# Recognition of a 4Fe-4S dicluster protein by an antibody Fv

The target was a 4Fe-4S dicluster domain-containing protein from Intestinimonas butyriciproducens, or possibly one domain of it. Its site centred on two cysteine-containing stretches of helix and loop, where hydrophobic and charged side chains intermingled.

Target: MKYAKTVDPACTELSVCQDCGLCIARCPMDIPIPDMLLIYQRYRSEGESALSTLNTRDFPAYPIDCIECGACSSVCPKQFDPANVIREMAIVRCI

Starting Fv: VH: QVQLVQSGAEVKKPGESLKISCKGSGYNFSSTAIGWVRQKPGKGLEWVGIIAPMRGKTRYSPSFQGLVTFSADKSSSTAYLQWSSLQASDTAIYYCARWPPFYDVEREDVWGQGTTVTVSS VL: QSVLTQPPSASGTPGQRVTISCSGGSSNSGIDGVNWYQQLPATAPKLLIYNDNERPSGVSDRFSGSKSGTSASLAISGLQSVDEADYFCAAWDPRTKNYLFGGGTKLTVL

Predicted structure:
């Protein structure tokens, strides 16, 4: 996924995810992808401390639960790459 | 070579418990989910569900919710499908497969050979 | 109600082109890319087509997939006797979070 503060126009502030829920519908592991994308955007602007939300909030599933199926990325109308975002979050935070 | 090898055929009576296994080799077992698929004699394929081995997160088909339990042991690279009380209607072949079956052009479709479970009085 | 409907049987002669259809229940049942599986007698299923029209490495280009709306087709060109098998379509149903298989099509090669 591209992040809102990068120079990539498809992933800048114009690409901020808030609206459709298509990715949630497609995720077999129930990862709350819009929430993850918001946490990821904070991580890109504030650093790794923003990822502490993964340890402090109860979610139905976490980035480590991702099976890398790519379904979320295939349906994202904002050209986010949510699958890549989830994978990066799992690597950095191990959760 | 990438393989999934399933435990051998089982003949059981109604009411007995059973746990069958699916052992992966030749790849990083924890990096992919294992799906379970049932095929009753002479019938089509039915998805039973999936397990992601890292945390053991599962998704069951609505038709199987509460009827079976998945588990996985990362240290032995083995996934399990388990019944607490078998019924005659559980008679079928049960396949395991890497799930989803395909992520990209380089990833191979891998299925176990199937475990035949026969439940009869 | 999400159901993937296939004809129960299909047939053709060697060299012909045969298509097998797979119909979804509604337009909102998920356009998640249809997969197709071949099952030869007494064997595990084998993936032939994924994501509507992609072939895994090692699958003959005689097999092709297509999709239009909620309907998908598997085409087998240059039909051969070894193609005699059961064929299943499958897709993820996001509404029920269930992976649906079609009922299967038994292909007979005359």
């Amino acid at each position: 996924m591209k992040y809102a503060k990068t120079v990539d126009p498809a992933c800048t502030e114009l690409s901020v995810c808030q609206d459709c829920g298509l990715c949630i519908a497609r995720c077999p592991m129930d990862i709350p992808i819009p929430d993850m994308l918001l946490i990821y955007q904070r991580y890109r602007s504030e650093g790794e401390s923003a990822l502490s939300t993964l340890n402090t909030r109860d979610f139905p599933a976490y980035p480590i639960d991702c099976i890398e199926c790519g379904a979320c990325s295939s349906v994202c109308p904002k050209q986010f790459d949510p699958a890549n975002v989830i994978r990066e979050m799992a690597i950095v935070r191990c959760i | 070579q990438v393989q999934l090898v399933q435990s051998g055929a089982e003949v059981k009576k109604p009411g007995e418990s059973l746990k069958i296994s699916c052992k992966g080799s030749g790849y990083n077992f924890s990096s992919t989910a294992i799906g379970w698929v049932r095929q009753k004699p002479g019938k089509g394929l039915e998805w039973v569900g999936i397990i992601a081995p890292m945390r053991g997160k599962t998704r069951y088909s609505p038709s199987f919710q509460g009827l079976v339990t998945f588990s996985a042991d990362k240290s032995s690279s083995t996934a399990y499908l388990q019944w607490s009380s078998l019924q005659a209607s559980d008679t079928a072949i049960y396949y395991c497969a890497r799930w989803p079956p395909f992520y990209d052009v380089e990833r191979e479709d891998v299925w176990g050979q199937g475990t035949t479970v026969t439940v009869s009085s | 109600q999400s159901v993937l409907t296939q004809p129960p049987s299909a047939s053709g002669t060697p060299g012909q082109r045969v298509t097998i259809s797979c119909s979804g229940g509604s337009s909102n049942s998920g356009i998640d890319g249809v997969n197709w599986y071949q099952q030869l007698p007494a064997t595990a299923p084998k993936l032939l087509i994924y994501n509507d029209n992609e072939r895994p490495s090692g699958v003959s280009d005689r097999f092709s997939g297509s999709k239009s709306g909620t309907s998908a087709s598997l085409a087998i060109s240059g039909l051969q006797s070894v193609d005699e098998a059961d064929y299943f379509c499958a897709a993820w149903d996001p509404r029920t979070k269930n992976y649906l298989f079609g009922g299967g099509t038994k292909l007979t090669v005359l």

Numbering runs sequentially along each chain. All structures and effects came from computation, with nothing measured experimentally. Each mutant was made from and compared with the template, the best design up to that point.

Initially, heavy-chain R55 formed a salt bridge with target D65, light-chain D32 with target R26, and both heavy-chain R59 and light-chain K97 with target D30. Target M29, I64 and I67 offered hydrophobic packing.

## 1. Heavy-chain 30, light-chain 52 and 96

Heavy-chain S to D at position 30, with light-chain D to N at position 52 and T to L at position 96, was expected to hurt. None of the original residues touched the target steadily, and the mutant could not be placed reliably, so contacts offered no explanation.

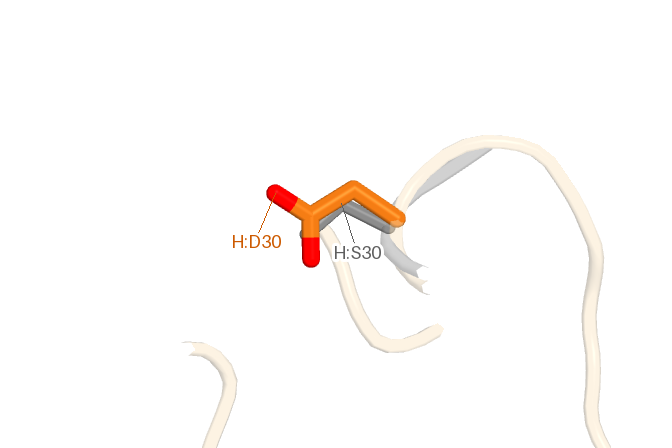
Heavy-chain S30D is overlaid on the template's pose, with the old side chain gray and the new orange; target residues, blue in close-ups, are too distant to appear. In every panel, a dashed line is a polar contact in that particular model; the text goes by what most predictions agree on, which may be fewer bonds.

## 2. Heavy-chain 103

Heavy-chain Y to F at position 103 was expected to make little difference. Tyrosine had rested against target E68, whereas phenylalanine found no lasting partner, suggesting that this contact contributed little. The template stayed.

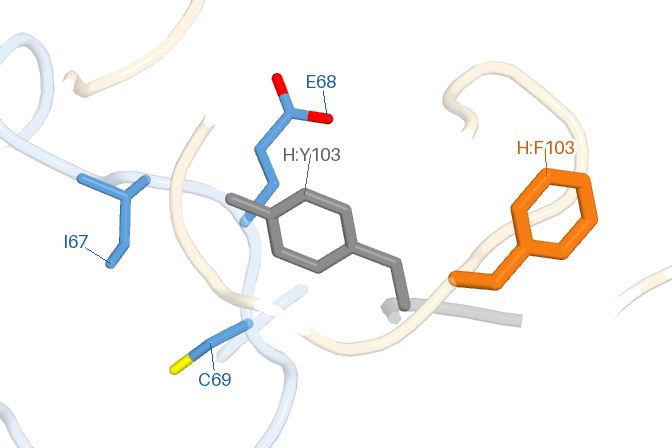
Heavy-chain Y103F is shown with target I67, E68 and C69.

## 3. Heavy-chain 33, light-chain 32

Heavy-chain A to H at position 33 and light-chain D to Q at position 32 were together expected to help. Alanine had merely touched target I67; histidine kept that contact, reached D65 and hydrogen-bonded to the backbone of I64 and C66. Glutamine traded the salt bridge to target R26 for packing against G70.

The pose shifted, and heavy-chain K57 replaced light-chain K97 in pairing with target D30. The backbone bonds plausibly drove the gain, although neither mutation was tested alone. This mutant became the template.

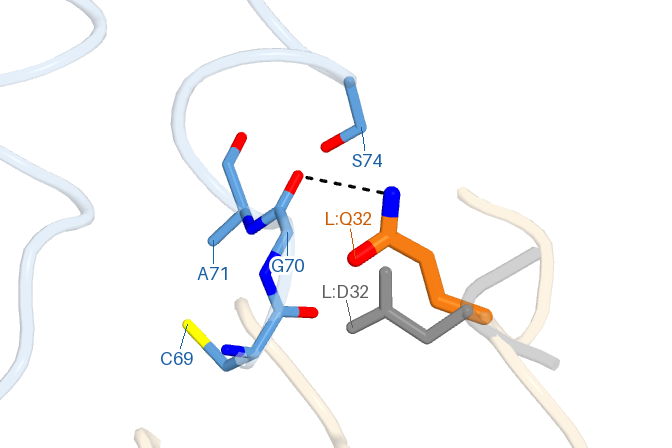
Light-chain D32Q is shown near target C69, G70, A71 and S74, with the old binder overlaid on the new pose.

## 4. Heavy-chain 57, light-chain 32 and 94

The next mutant combined heavy-chain K to L at position 57 with light-chain Q to Y at position 32 and P to W at position 94, and was expected to hurt binding. Leucine still met target M29 and D65 but could not form lysine's salt bridge to D30. Tyrosine reached target S74 and tryptophan R26, while the binder shifted and lost heavy-chain contacts with target I64 and I67. Either the lost charge or the added bulk might have been responsible.

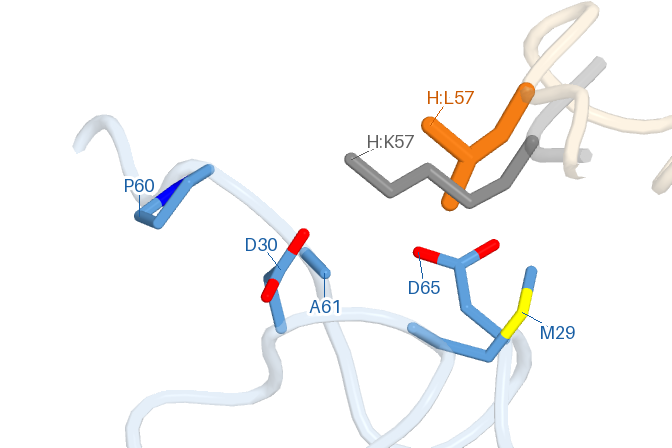
Heavy-chain K57L is shown with target M29, D30 and D65.

## 5. Heavy-chain 55, light-chain 32

Pairing heavy-chain R to Y at position 55 with light-chain Q to Y at position 32 was expected to hurt. The heavy-chain tyrosine preserved packing against target Y62 and I64 and added R57, but forfeited the salt bridge to D65. The light-chain tyrosine met target C69 instead of G70. Aromatic packing may have been a poor substitute for charge pairing.

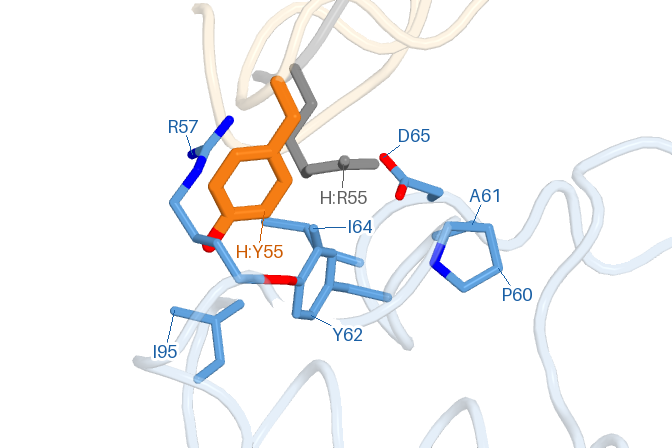
Heavy-chain R55Y is shown with target R57, Y62, I64 and D65.

## 6. Heavy-chain 105

For heavy-chain V to E at position 105, no appreciable effect was expected. Neither residue engaged the target steadily, so the added charge apparently had nothing to act on. It was not retained.

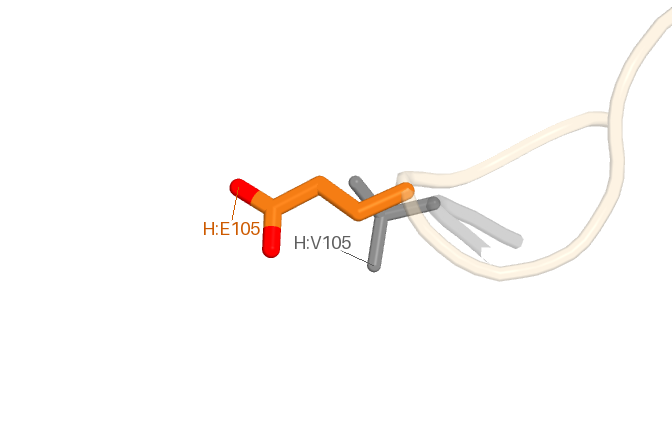
Heavy-chain V105E is shown, with no target residue close enough to draw.

## 7. Heavy-chain 52, 55 and 103

Three heavy-chain mutations, A to D at position 52, R to D at position 55 and Y to F at position 103, were expected to hurt severely. No dependable pose emerged. A52 had grazed target M29 and D65, and R55 had paired with D65, so the aspartates probably met repulsion from that acid.

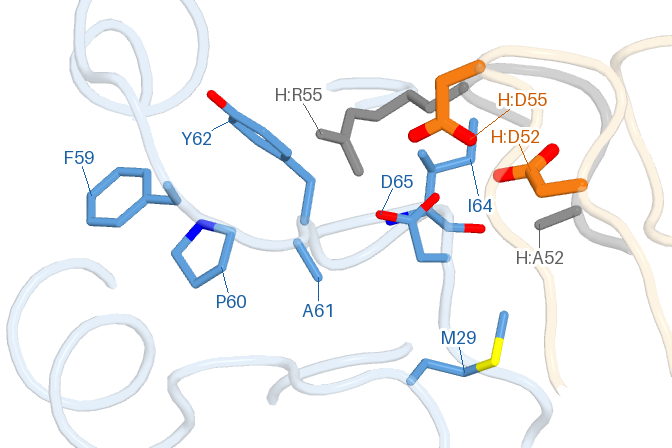
Heavy-chain R55D and A52D are overlaid on the template's pose near target M29, Y62, I64 and D65.

## 8. Heavy-chain 30

Heavy-chain S to G at position 30 was expected neither to help nor to hurt. Neither residue held a target contact. The hydrogen bond from heavy-chain H33 to target I64 disappeared without evident cost, while that to C66 remained. Serine was kept.

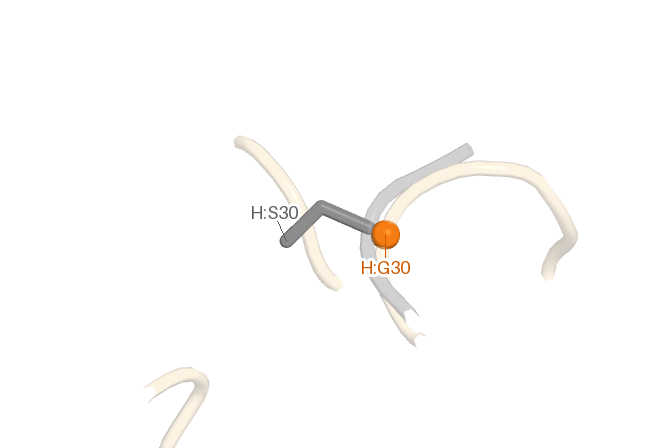
Heavy-chain S30G is shown, with no target residue within drawing range.

## 9. Heavy-chain 52 and 57, light-chain 32

Heavy-chain A to L at position 52 and K to R at position 57, with light-chain Q to M at position 32, were expected to hurt. Leucine reached target I64, arginine bridged both D30 and D65, and methionine touched A71. However, heavy-chain H33 exchanged its bonds to the backbone of target I64 and C66 for bonding to D65. Larger neighbours may have displaced the histidine, outweighing the added charge pairing.

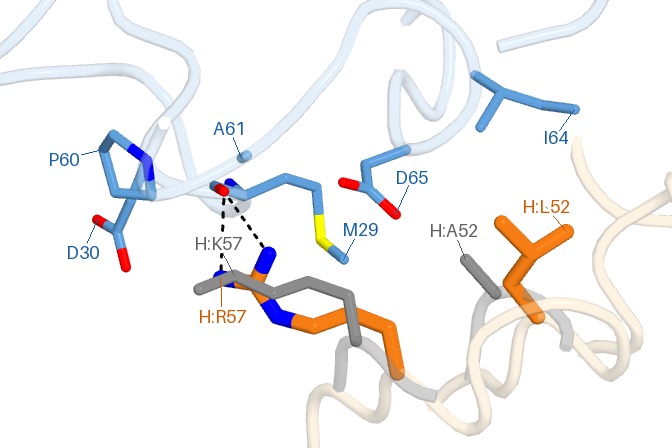
Heavy-chain K57R and A52L are shown with target M29, D30, I64 and D65.

## 10. Heavy-chain 103, light-chain 92 and 95

Heavy-chain Y to W at position 103, combined with light-chain W to I at position 92 and R to E at position 95, was expected to hurt greatly. The new tryptophan only brushed target I91, while glutamate gained a salt bridge to R26. Isoleucine met the same target residues as light-chain W92 had, P28, I67 and C69, but perhaps covered them less fully. The contacts did not clearly explain so large a loss.

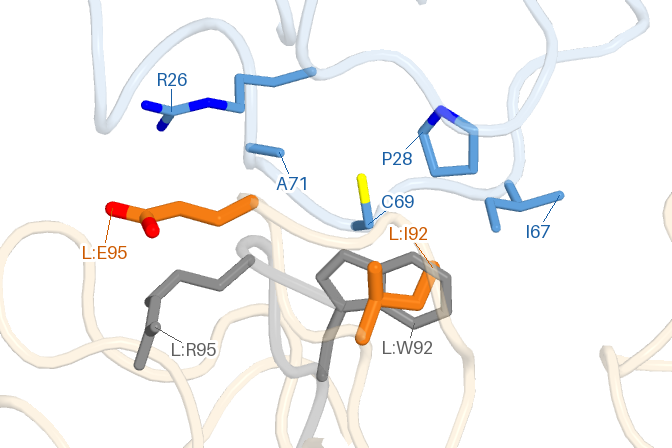
Light-chain W92I and R95E are shown with target R26, P28, I67 and C69.

## 11. Heavy-chain 50 and 104

With heavy-chain I to W at position 50 and D to Y at position 104, the mutations were expected to hurt badly, and the model settled on no trustworthy pose. I50 had lain against target I67, whereas D104 had no steady partner. Crowding by tryptophan was a plausible but unisolated cause.

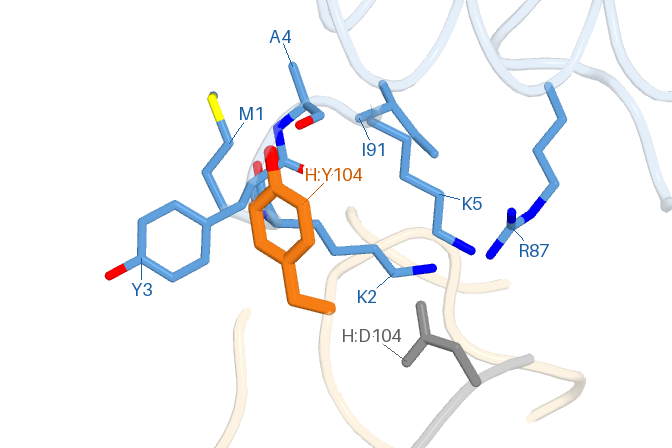
Heavy-chain D104Y is overlaid on the template's pose near target M1 to K5, R87 and I91.

## 12. Heavy-chain 33

On its own, heavy-chain H to F at position 33 was expected to hurt sharply. The mutant lacked a credible pose. Phenylalanine could not reproduce histidine's hydrogen bonds to the backbone of target I64 and C66. Since alanine had allowed a pose in the starting design, the likely problem was a bulky ring against polar atoms it could not satisfy.

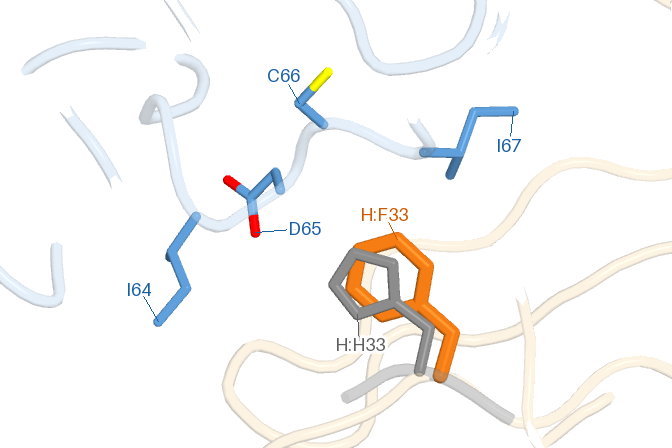
Heavy-chain H33F is shown with target I64, D65, C66 and I67.

## 13. Heavy-chain 101, 102 and 103

Heavy-chain P to G at position 101, F to P at position 102 and Y to F at position 103 were expected to help. This part of CDR-H3 had made no steady contact in the template. Now glycine skimmed target C66 and E68, proline nestled against I64, C66, R87 and A90 with a backbone hydrogen bond to R87, and phenylalanine covered I64, A90, I91 and C94.

Y103F alone had been neutral in mutant 2, so glycine and proline probably reshaped the loop and brought the ring to this hydrophobic patch. The template took all three.

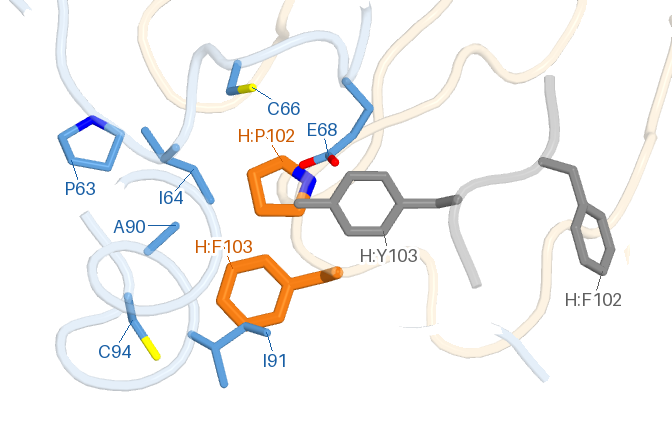
Heavy-chain F102P and Y103F are shown near target I64, A90, I91 and C94, with the old binder overlaid on the new pose.

## 14. Heavy-chain 31

Heavy-chain S to K at position 31 was expected to help. Serine had no steady contact, whereas the longer lysine reached target C94. No salt bridge appeared, so the benefit may have come from packing by its hydrocarbon stem. Lysine entered the template.

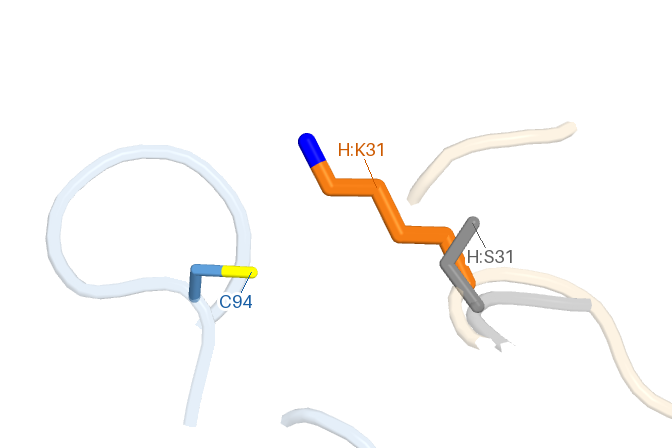
Heavy-chain S31K is shown with target C94.

## 15. Heavy-chain 105, light-chain 30

From heavy-chain V to E at position 105 and light-chain G to D at position 30, little change was expected. Glutamate again found no partner, and aspartate only grazed target R26. Backbone hydrogen bonds from heavy-chain P102 and D104 to target R87 appeared without evident benefit, and the template stayed.

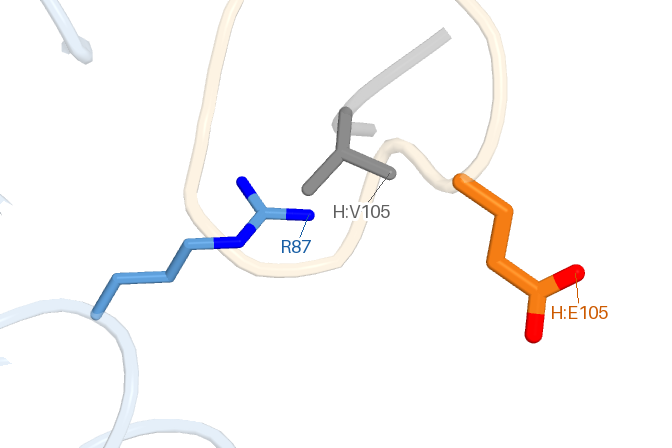
Heavy-chain V105E is shown with target R87.

## 16. Heavy-chain 100 and 105

Heavy-chain P to I at position 100, with V to E at position 105, was expected to hurt. Proline had lightly touched target C66, I67 and E68; isoleucine pressed against E68 only, and glutamate remained unengaged. Heavy-chain I50 lost target I67, and heavy-chain P102 lost target R87. As V105E had appeared neutral before, losing proline's restraint on the loop was the likelier cause.

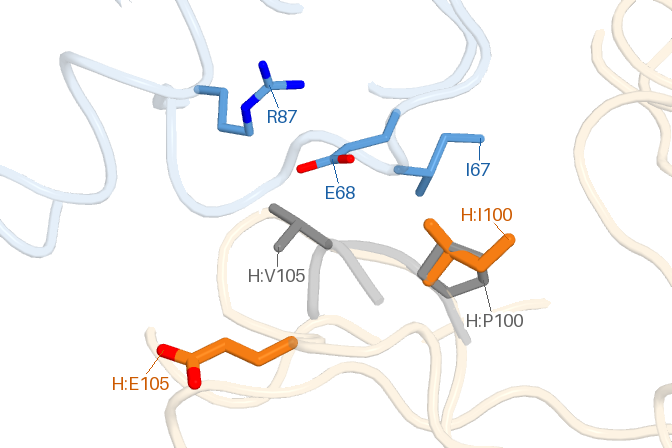
Heavy-chain P100I and V105E are shown with target I67, E68 and R87.

## 17. Heavy-chain 33, 100 and 103

Together, heavy-chain H to A at position 33, P to K at position 100 and F to Y at position 103 were expected to hurt. Alanine lost the backbone bonds, and lysine made no steady contact. In a shifted pose, tyrosine left the hydrophobic patch for target E68, D81, A83, N84 and R87. Its new hydrogen bonds apparently did not offset the combined losses.

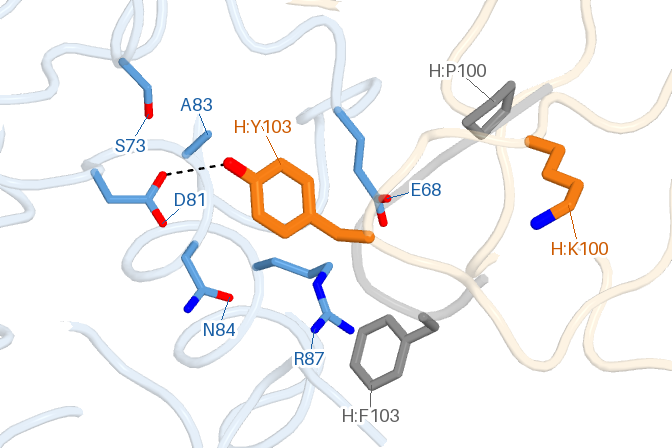
Heavy-chain F103Y and P100K are shown near target E68, D81, N84 and R87, with the old binder overlaid on the new pose.

## What the predictions favored

Mutant 14 was the best overall, carrying heavy-chain S31K, A33H, P101G, F102P and Y103F and light-chain D32Q. It was predicted to be far better than the start, with moderate confidence in its interface.

Final Fv: VH: QVQLVQSGAEVKKPGESLKISCKGSGYNFSKTHIGWVRQKPGKGLEWVGIIAPMRGKTRYSPSFQGLVTFSADKSSSTAYLQWSSLQASDTAIYYCARWPGPFDVEREDVWGQGTTVTVSS VL: QSVLTQPPSASGTPGQRVTISCSGGSSNSGIQGVNWYQQLPATAPKLLIYNDNERPSGVSDRFSGSKSGTSASLAISGLQSVDEADYFCAAWDPRTKNYLFGGGTKLTVL

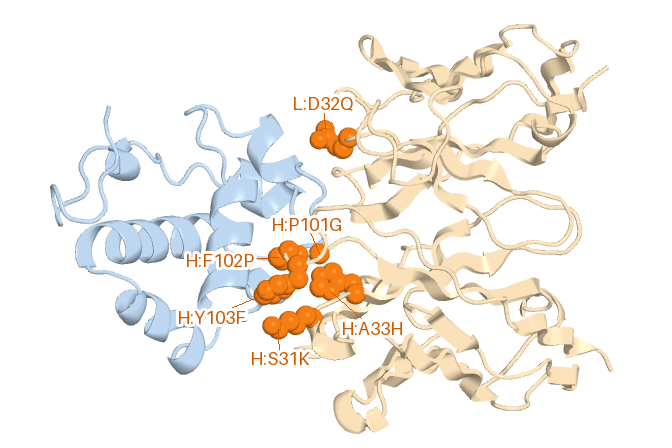
The final complex shows the target in pale blue, the binder in pale orange and side chains differing from the start as orange spheres.

The predictions favored a ring able to hydrogen-bond to the target backbone around C66, as heavy-chain H33 did. They also favored a heavy-chain P100–G101–P102–F103 loop presenting hydrophobic surface to target I64, A90, I91 and C94, with heavy-chain K31 reaching alongside.

Near target D30 and D65, basic side chains were preferred: heavy-chain R55, K57 and R59, and light-chain K97. Heavy-chain I50 covered target M29 and I67, and light-chain W92 covered target P28, I67 and C69.

The clearest thing to avoid was phenylalanine at heavy-chain 33. Combined mutations also argued against acids near target D65, added bulk at heavy-chain 50 or 52, shrinking light-chain W92 and replacing heavy-chain P100. New salt bridges brought no predicted gain in mutants that also disturbed these contacts.